Scientist: Which surface of the target, lipopolysaccharide export system protein LptC, does the binder cover?

Colleague: The site takes in the target's N-terminal helix, which is largely hydrophobic with basic residues near its start, and an adjoining patch of strands, loops and a short helix.

Scientist: Here is the target sequence: MNRYIKWLVALAIGYALWSYWAAPHSGIQDSTDYQVVDGVHHSDQFMMTNLAPYAGEFRVLSKENYNLGREAELSPVDFALGWDRMADPAVYKQLSIRQSNRWYYWRYENAPPIPVNEISSQSANTHLIPATKAIAKQLAQIDQDNLIYLKGQLVEVKAQDGWTWRSSLSREDTGNGACELMLVEEVRVISKS

And here is the starting design, a 63-residue minibinder with two helices: LTEKELEIIERNMDKFADAIFEVLDNLKKSDLSGKERFRIFQIKYKSKFEEFLDDVFRELEAV

Here is the predicted structure of the unmutated complex.
């Protein structure tokens, strides 16, 4: 097959897949309800081990849906979460916050609204694994600026082929450091703004 | 584009296209259902495309 024909076919496949995935409700995916055996959550594809309990009230600073790949099968959505001063609209709205490739980024124009170390220590990018299909639907309906309650577990995920995905347990990294990977067992919207 | 930049893009596009056809061939040989094959293909396609983009940007930055 000609080199350029191979390229065209591969790109045409991507266009077709993009058209299939670019539905107005991107981020809504079928989730697997996980069975729990001796504190281990599992399905036919994955096993999850609890590393630490994780709960709190958080401001959703940014939301990014993911619908392609093994990571998206587990975690259809990331939230950039803020707490304490970073949950205050008078503070976080002074930052440009975005997400890409399972990371979050922030920047300021002239001066930071609060010390840079407080921005870093009071916000995080969290990969959300819904524990049930009902939780997945709730997460899909949550938007930027919502104040929410989350409860669940930071986890390590293993697949049968040896692939692993492990939550950070430390906030010492800044910028593009490690992110939390959370199995979400409960979610509530406290306030829409 | 320079000739060097074009070579980087073309070589990585060859690698990507060949990888996608390899995935298709491997799935044809599997005993998986059509639904499972489609789901695995979606996962693999995105993974290979992201690898392609990462490689291209990394190599272009080094020029």
């Amino acid at each position: 097959m000609n080199r350029y024909i191979k390229w065209l076919v591969a790109l045409a496949i991507g266009y077709a897949l993009w058209s299939y995935w670019a539905a107005p409700h991107s981020g809504i995916q079928d989730s697997t309800d996980y069975q729990v055996v001796d504190g281990v959550h599992h399905s036919d594809q994955f096993m999850m081990t609890n590393l630490a309990p994780y709960a709190g009230e958080f401001r959703v600073l940014s939301k990014e849906n993911y619908n392609l790949g093994r990571e998206a099968e587990l975690s259809p959505v990331d939230f950039a979460l803020g707490w304490d001063r970073m949950a205050d609209p008078a503070v976080y709205k002074q930052l440009s916050i975005r997400q890409s490739n399972r990371w979050y980024y922030w920047r300021y124009e002239n001066a930071p609204p609060i010390p840079v170390n407080e921005i870093s220590s009071q916000s995080a990018n969290t990969h959300l694994i819904p524990a049930t299909k009902a939780i997945a639907k709730q997460l899909a309906q949550i938007d930027q600026d919502n104040l929410i309650y989350l409860k669940g577990q930071l986890v390590e995920v293993k697949a049968q082929d040896g692939w692993t995905w492990r939550s950070s347990l430390s906030r010492e990294d800044t910028g593009n450091g490690a992110c939390e990977l959370m199995l979400v067992e409960e979610v509530r919207v406290i306030s829409k703004s | 584009l320079t000739e060097k930049e074009l070579e980087i893009i073309e070589r990585n596009m060859d690698k990507f296209a060949d990888a996608i056809f390899e995935v298709l061939d491997n799935l044809k040989k599997s005993d998986l259902s059509g639904k499972e094959r489609f789901r695995i293909f979606q996962i693999k396609y995105k993974s290979k495309f992201e690898e392609f983009l990462d490689d291209v940007f990394r190599e272009l930055e080094a020029v």

Colleague: Every structure and binding effect we discuss is computed, and none is measured. Each variant is compared with the template, the best design so far. That begins as the starting design, which the predictions cannot place reliably on the target.

Scientist: What does D18W do, in the binder's first helix?

Colleague: That variant is predicted to bind more weakly. A small acidic side chain becomes a bulky aromatic one, but neither design has a dependable pose, so no contact explains the drop.

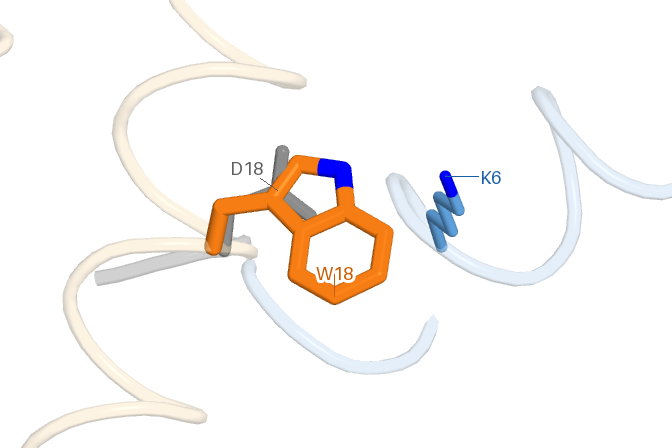
D18W near target K6, with the old side chain in gray, the new one in orange and target residues in blue. Dashes in these pictures mark polar contacts in a single prediction; the text counts only contacts that most of the models share.

Scientist: And E10Q, earlier in that helix?

Colleague: Predicted binding stays about the same. Glutamine keeps the length of glutamate without its charge. The binder's placement remains uncertain, and the template stays.

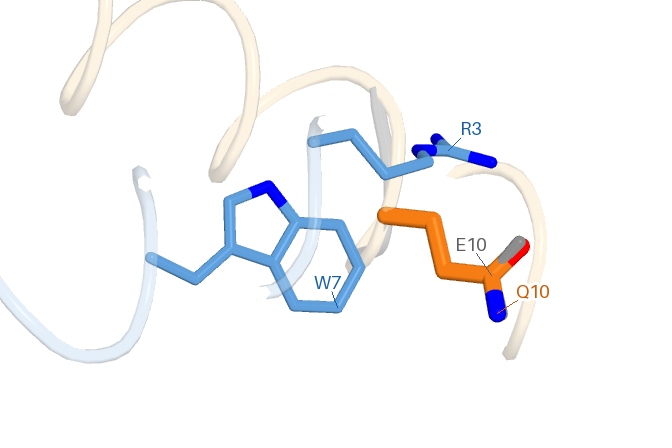
E10Q with target R3 and W7.

Scientist: What about A17E, also in the first helix?

Colleague: It is predicted to bind more weakly. A methyl group gives way to a longer, charged side chain, which needs more room and either water or a polar partner. Without a reliable pose, the cause stays open.

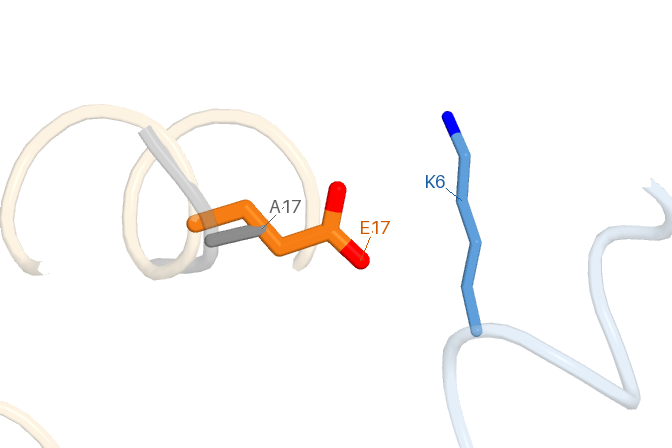
A17E with target K6.

Scientist: How does L24A fare, further along?

Colleague: There is no appreciable change in predicted binding. The swap trims away most of a hydrophobic side chain, and the binder still has no settled position.

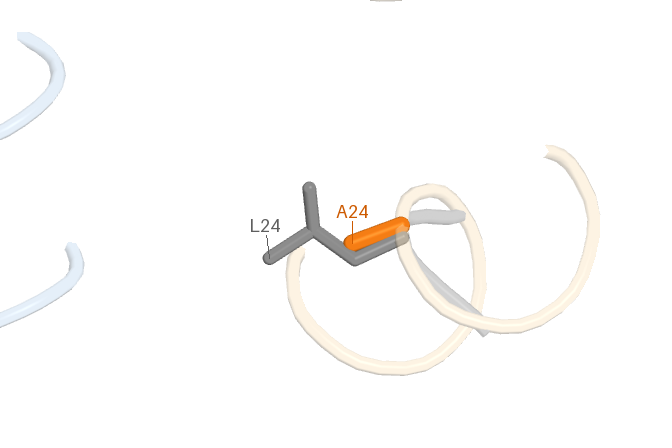
L24A, with no target residue close enough to draw.

Scientist: In the second helix, what does F38I do?

Colleague: It is predicted to bind about as well as the template. A branched aliphatic group replaces a flat ring, but two uncertain poses say little about what this position needs.

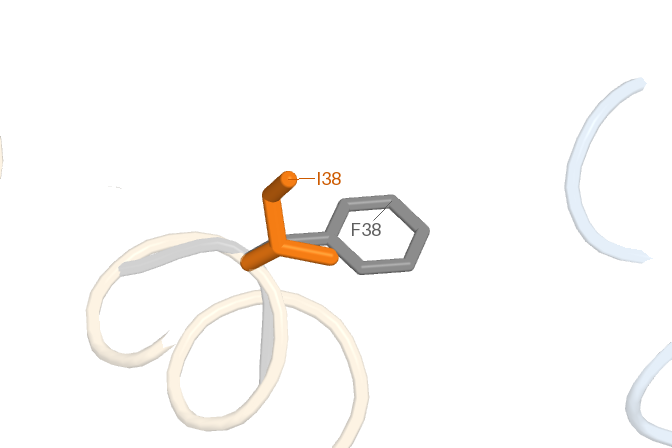
F38I, with no target residue close enough to draw.

Scientist: And its neighbor, R39L?

Colleague: This variant is predicted to bind more tightly, and it becomes the template. The binder now has a credible pose, with L39 resting against I190 on a target strand. Arginine is long, charged and costly to bury, so a nonpolar residue plausibly suits that spot better.

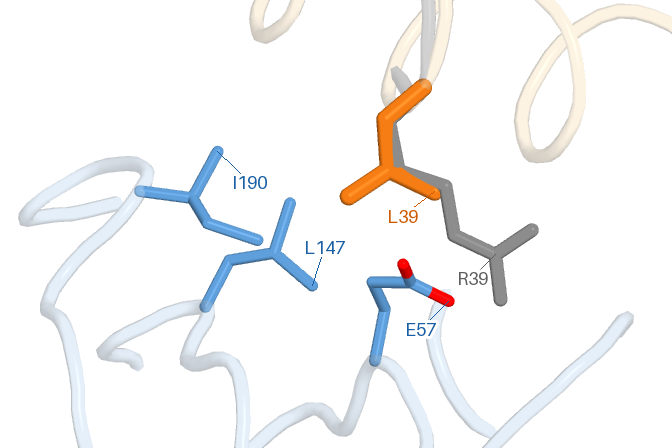
R39L with target E57, L147 and I190.

Scientist: What happens with L39I at the same position?

Colleague: Predicted binding is essentially unchanged, so leucine stays. The pose shifts, and isoleucine keeps no consistent contact with the target. Since the I190 contact can go at no evident cost, the earlier gain may owe more to removing arginine than to leucine's exact fit.

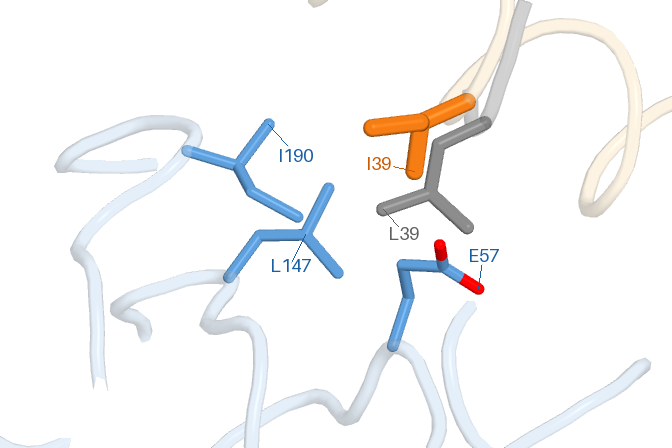
L39I with target E57, L147 and I190.

Scientist: Back in the first helix, what about F21D?

Colleague: It is predicted to bind much more weakly. In the template, the binder's F21 lies against target M1, K6 and V9, and with aspartate the pose becomes unreliable. A short, charged group probably cannot replace a ring that covers methionine, valine and the hydrocarbon stem of lysine.

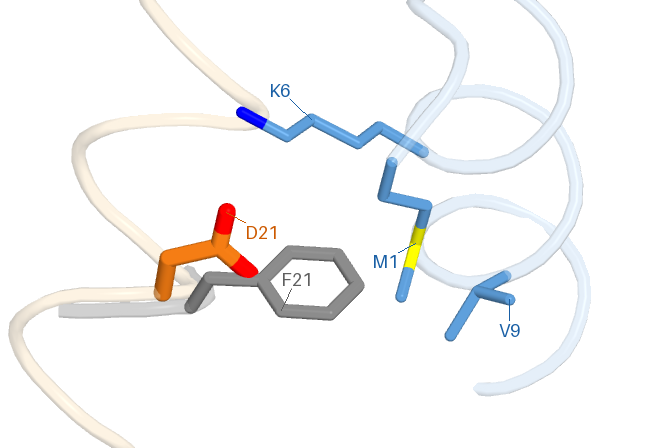
F21D with target M1, K6 and V9.

Scientist: How does L24V compare?

Colleague: Binding is predicted to be about level. The binder's L24 only grazes target I13, and the shorter valine makes no lasting contact. This position seems to lie at the rim of the interface, with little to lose.

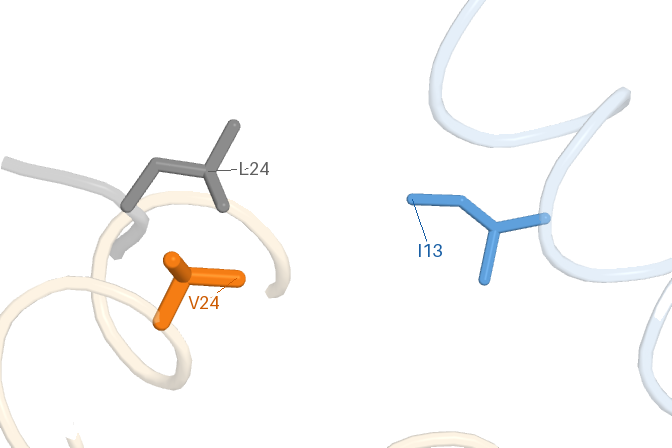
L24V with target I13.

Scientist: And F16H, in the same helix?

Colleague: The prediction is for weaker binding. The binder's F16 sits against target A10, whereas the histidine variant cannot be placed with confidence. Histidine is still a ring, but it is smaller and more polar, and alanine's methyl group offers its nitrogens no partner. That may be the mismatch.

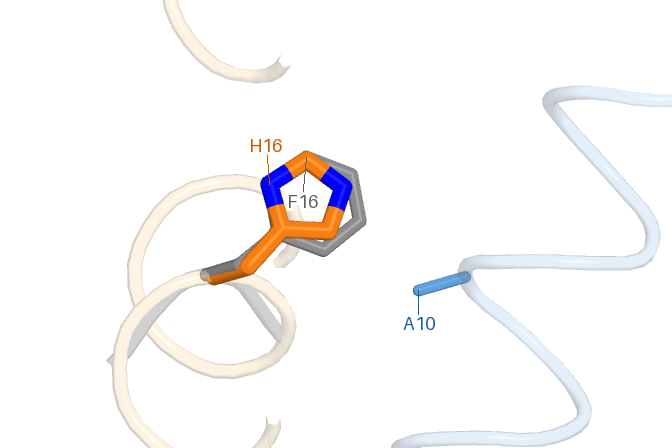
F16H with target A10.

Scientist: What does F38I do on the template carrying L39?

Colleague: Here it is predicted to bind more weakly. The binder's F38 leans on L17 and Y20 of the target helix, and isoleucine leaves the pose in doubt. Hydrophobicity alone seems insufficient, and the ring's breadth and reach probably matter. The same swap may have looked neutral earlier because there was no settled interface to disturb.

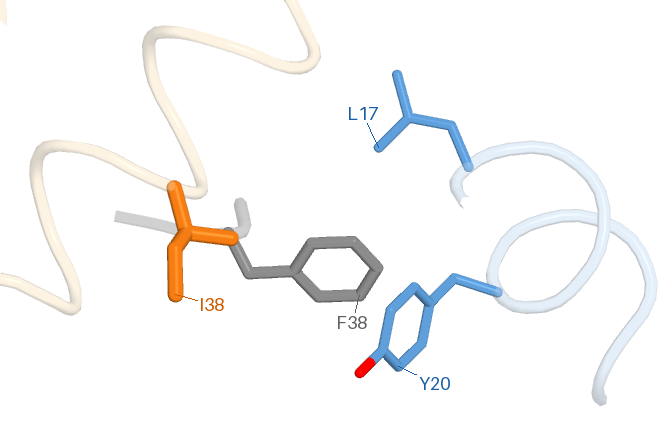
F38I with target L17 and Y20.

Scientist: One helical turn along, what about Q42L?

Colleague: On this template it is predicted to bind more weakly. The binder's Q42 touches target W21 and forms a hydrogen bond with it. Leucine cannot make that bond, and the variant has no dependable pose, so this arrangement may rely on the polar contact.

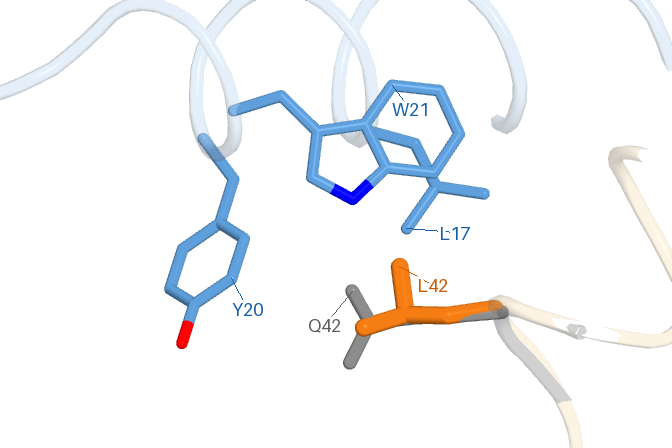
Q42L with target L17, Y20 and W21.

Scientist: How does S47D fare, later in the second helix?

Colleague: It makes little difference to predicted binding. Neither serine nor aspartate holds a regular contact with the target, so the added charge has no steady partner. The modelled pose is different, but the template stays.

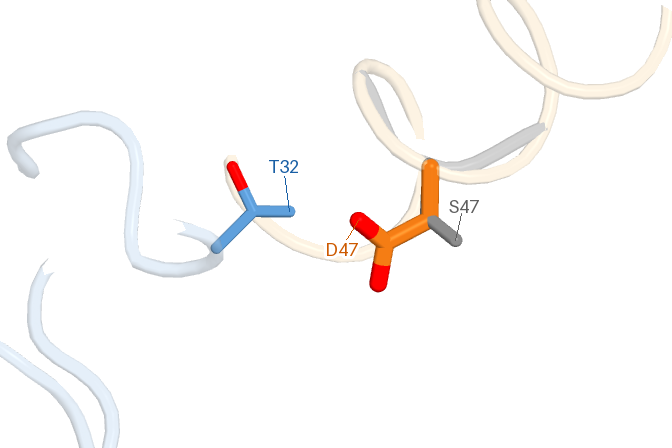
S47D with target T32.

Scientist: And K44A, in that helix too?

Colleague: Predicted binding holds roughly steady. Neither the lysine nor the alanine engages the target consistently. The pose shifts and brings the binder's L39 and Q42 against target L68, but these new contacts yield no net benefit, and the swap is not kept.

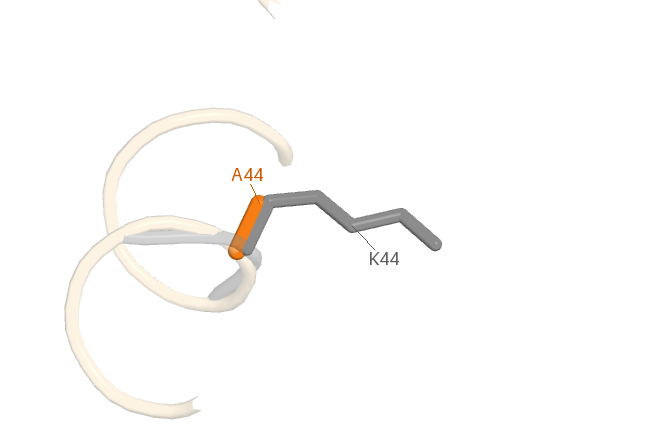
K44A, with no target residue close enough to draw.

Scientist: What does E10Q do on the current template?

Colleague: It is again predicted to bind about equally well. The binder's E10 forms a salt bridge with target R3 and lies against W7. Glutamine loses the bridge but keeps the tryptophan contact as the pose shifts, which suggests that this charge pair is dispensable.

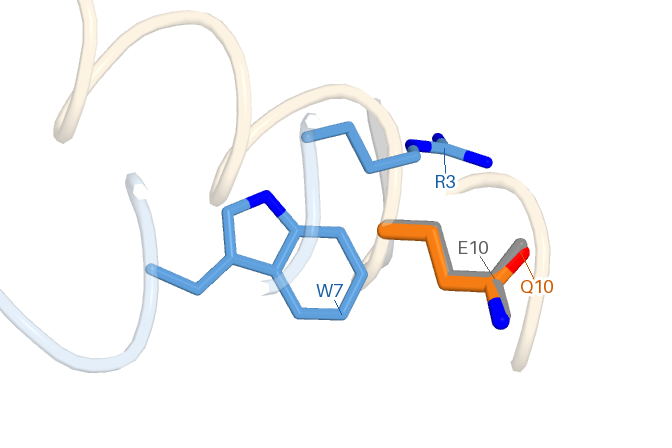
E10Q with target R3 and W7.

Scientist: What about F21R?

Colleague: Far weaker binding is predicted. The ring's contacts with target M1, K6 and V9 go, along with any trustworthy pose. Arginine could be repelled by K6, but the oppositely charged aspartate also fares poorly here. The likelier common cause is putting a charge where a large nonpolar surface is needed.

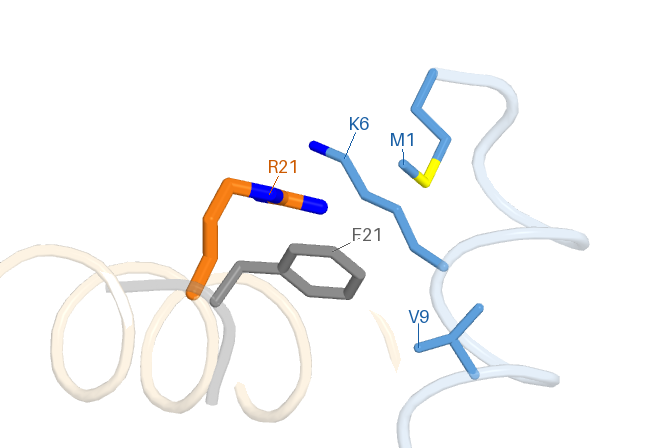
F21R with target M1, K6 and V9.

Scientist: And K44R, in the second helix?

Colleague: This variant is predicted to bind much more tightly and takes over as the template. Where lysine had no steady partner, R44 lies against target D88 and forms a salt bridge with it. Arginine reaches further, and its flat guanidinium group can give a carboxylate two hydrogen bonds, which may explain why it does what neither lysine nor alanine does.

The pose also shifts. The binder's K35 meets target I190, E36 hydrogen-bonds to S191, and I40 touches D88, while F41 loses target L17. The gain may therefore reflect a reseating of the second helix as well as the bridge.

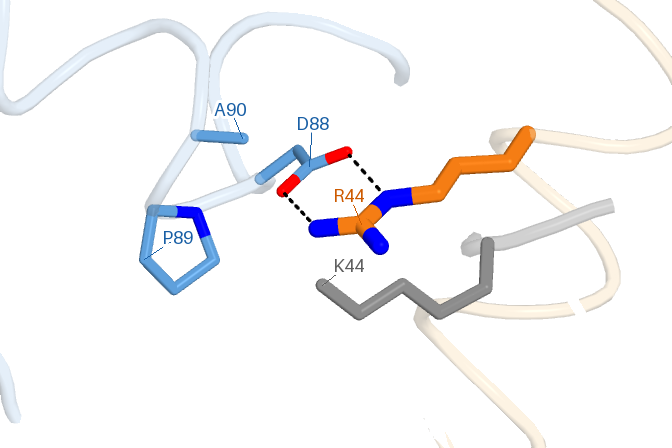
K44R with target D88, P89 and A90.

Scientist: With R44 in place, what does Q42L do?

Colleague: Now it is predicted to bind more tightly, and it is carried forward. In this template, Q42 already lies against target L17 and Y20 while hydrogen-bonding to W21. Leucine gives up the bond and nestles against all three. The binder's F41 regains target L17 and its E51 forms a salt bridge with R85, although Y45 loses its packing against target A10 and K46 its contact with W21.

The two templates that received this swap differ only at position 44. Perhaps, once R44 anchors the helix, the hydrogen bond is no longer needed to hold the pose, and a nonpolar side chain better suits this hydrophobic cluster.

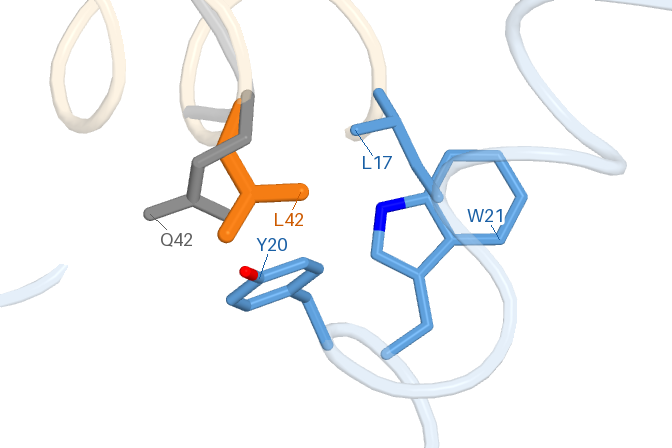
Q42L with target L17, Y20 and W21.

Scientist: Which design is the best overall?

Colleague: The one carrying R39L, K44R and Q42L. It is predicted to bind much more tightly than the starting design, and its modelled interface is well defined. Its sequence is: LTEKELEIIERNMDKFADAIFEVLDNLKKSDLSGKERFLIFLIRYKSKFEEFLDDVFRELEAV

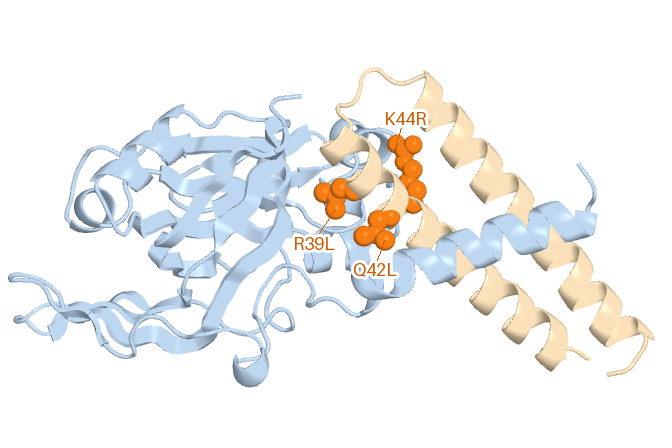
The whole final complex, with the target in pale blue, the binder in pale orange and the side chains that differ from the start as orange spheres.

Scientist: So what does this target want from a binder?

Colleague: The predictions favor nonpolar cover along the target's N-terminal helix. The binder's F21 lies over M1, K6 and V9, F16 over A10, and F38 over L17 and Y20. Phenylalanine is preferred to the alternatives tried at all three. Leucine at 42 extends that cover to W21, but is favored only with R44 present.

On the adjoining patch, they favor arginine at binder position 44 to pair with target D88, and leucine or isoleucine over arginine at 39, which ends up against L147. The final model also pairs binder E36 with target R59, E51 with R85, and D14 with R3, though no swap tests those bridges.

They argue against either charge at binder position 21, histidine at 16 and isoleucine at 38. Tryptophan at 18 and glutamate at 17 are disfavored too, though only tested on the starting design. In the final model, D18 pairs with target K6 and A17 fits against K6 and W7, which suggests keeping an acid at the first and a small residue at the second. Positions 10, 24 and 47 tolerate the swaps tried on earlier templates, although S47 ends up hydrogen-bonded to target R85 and may be less free there.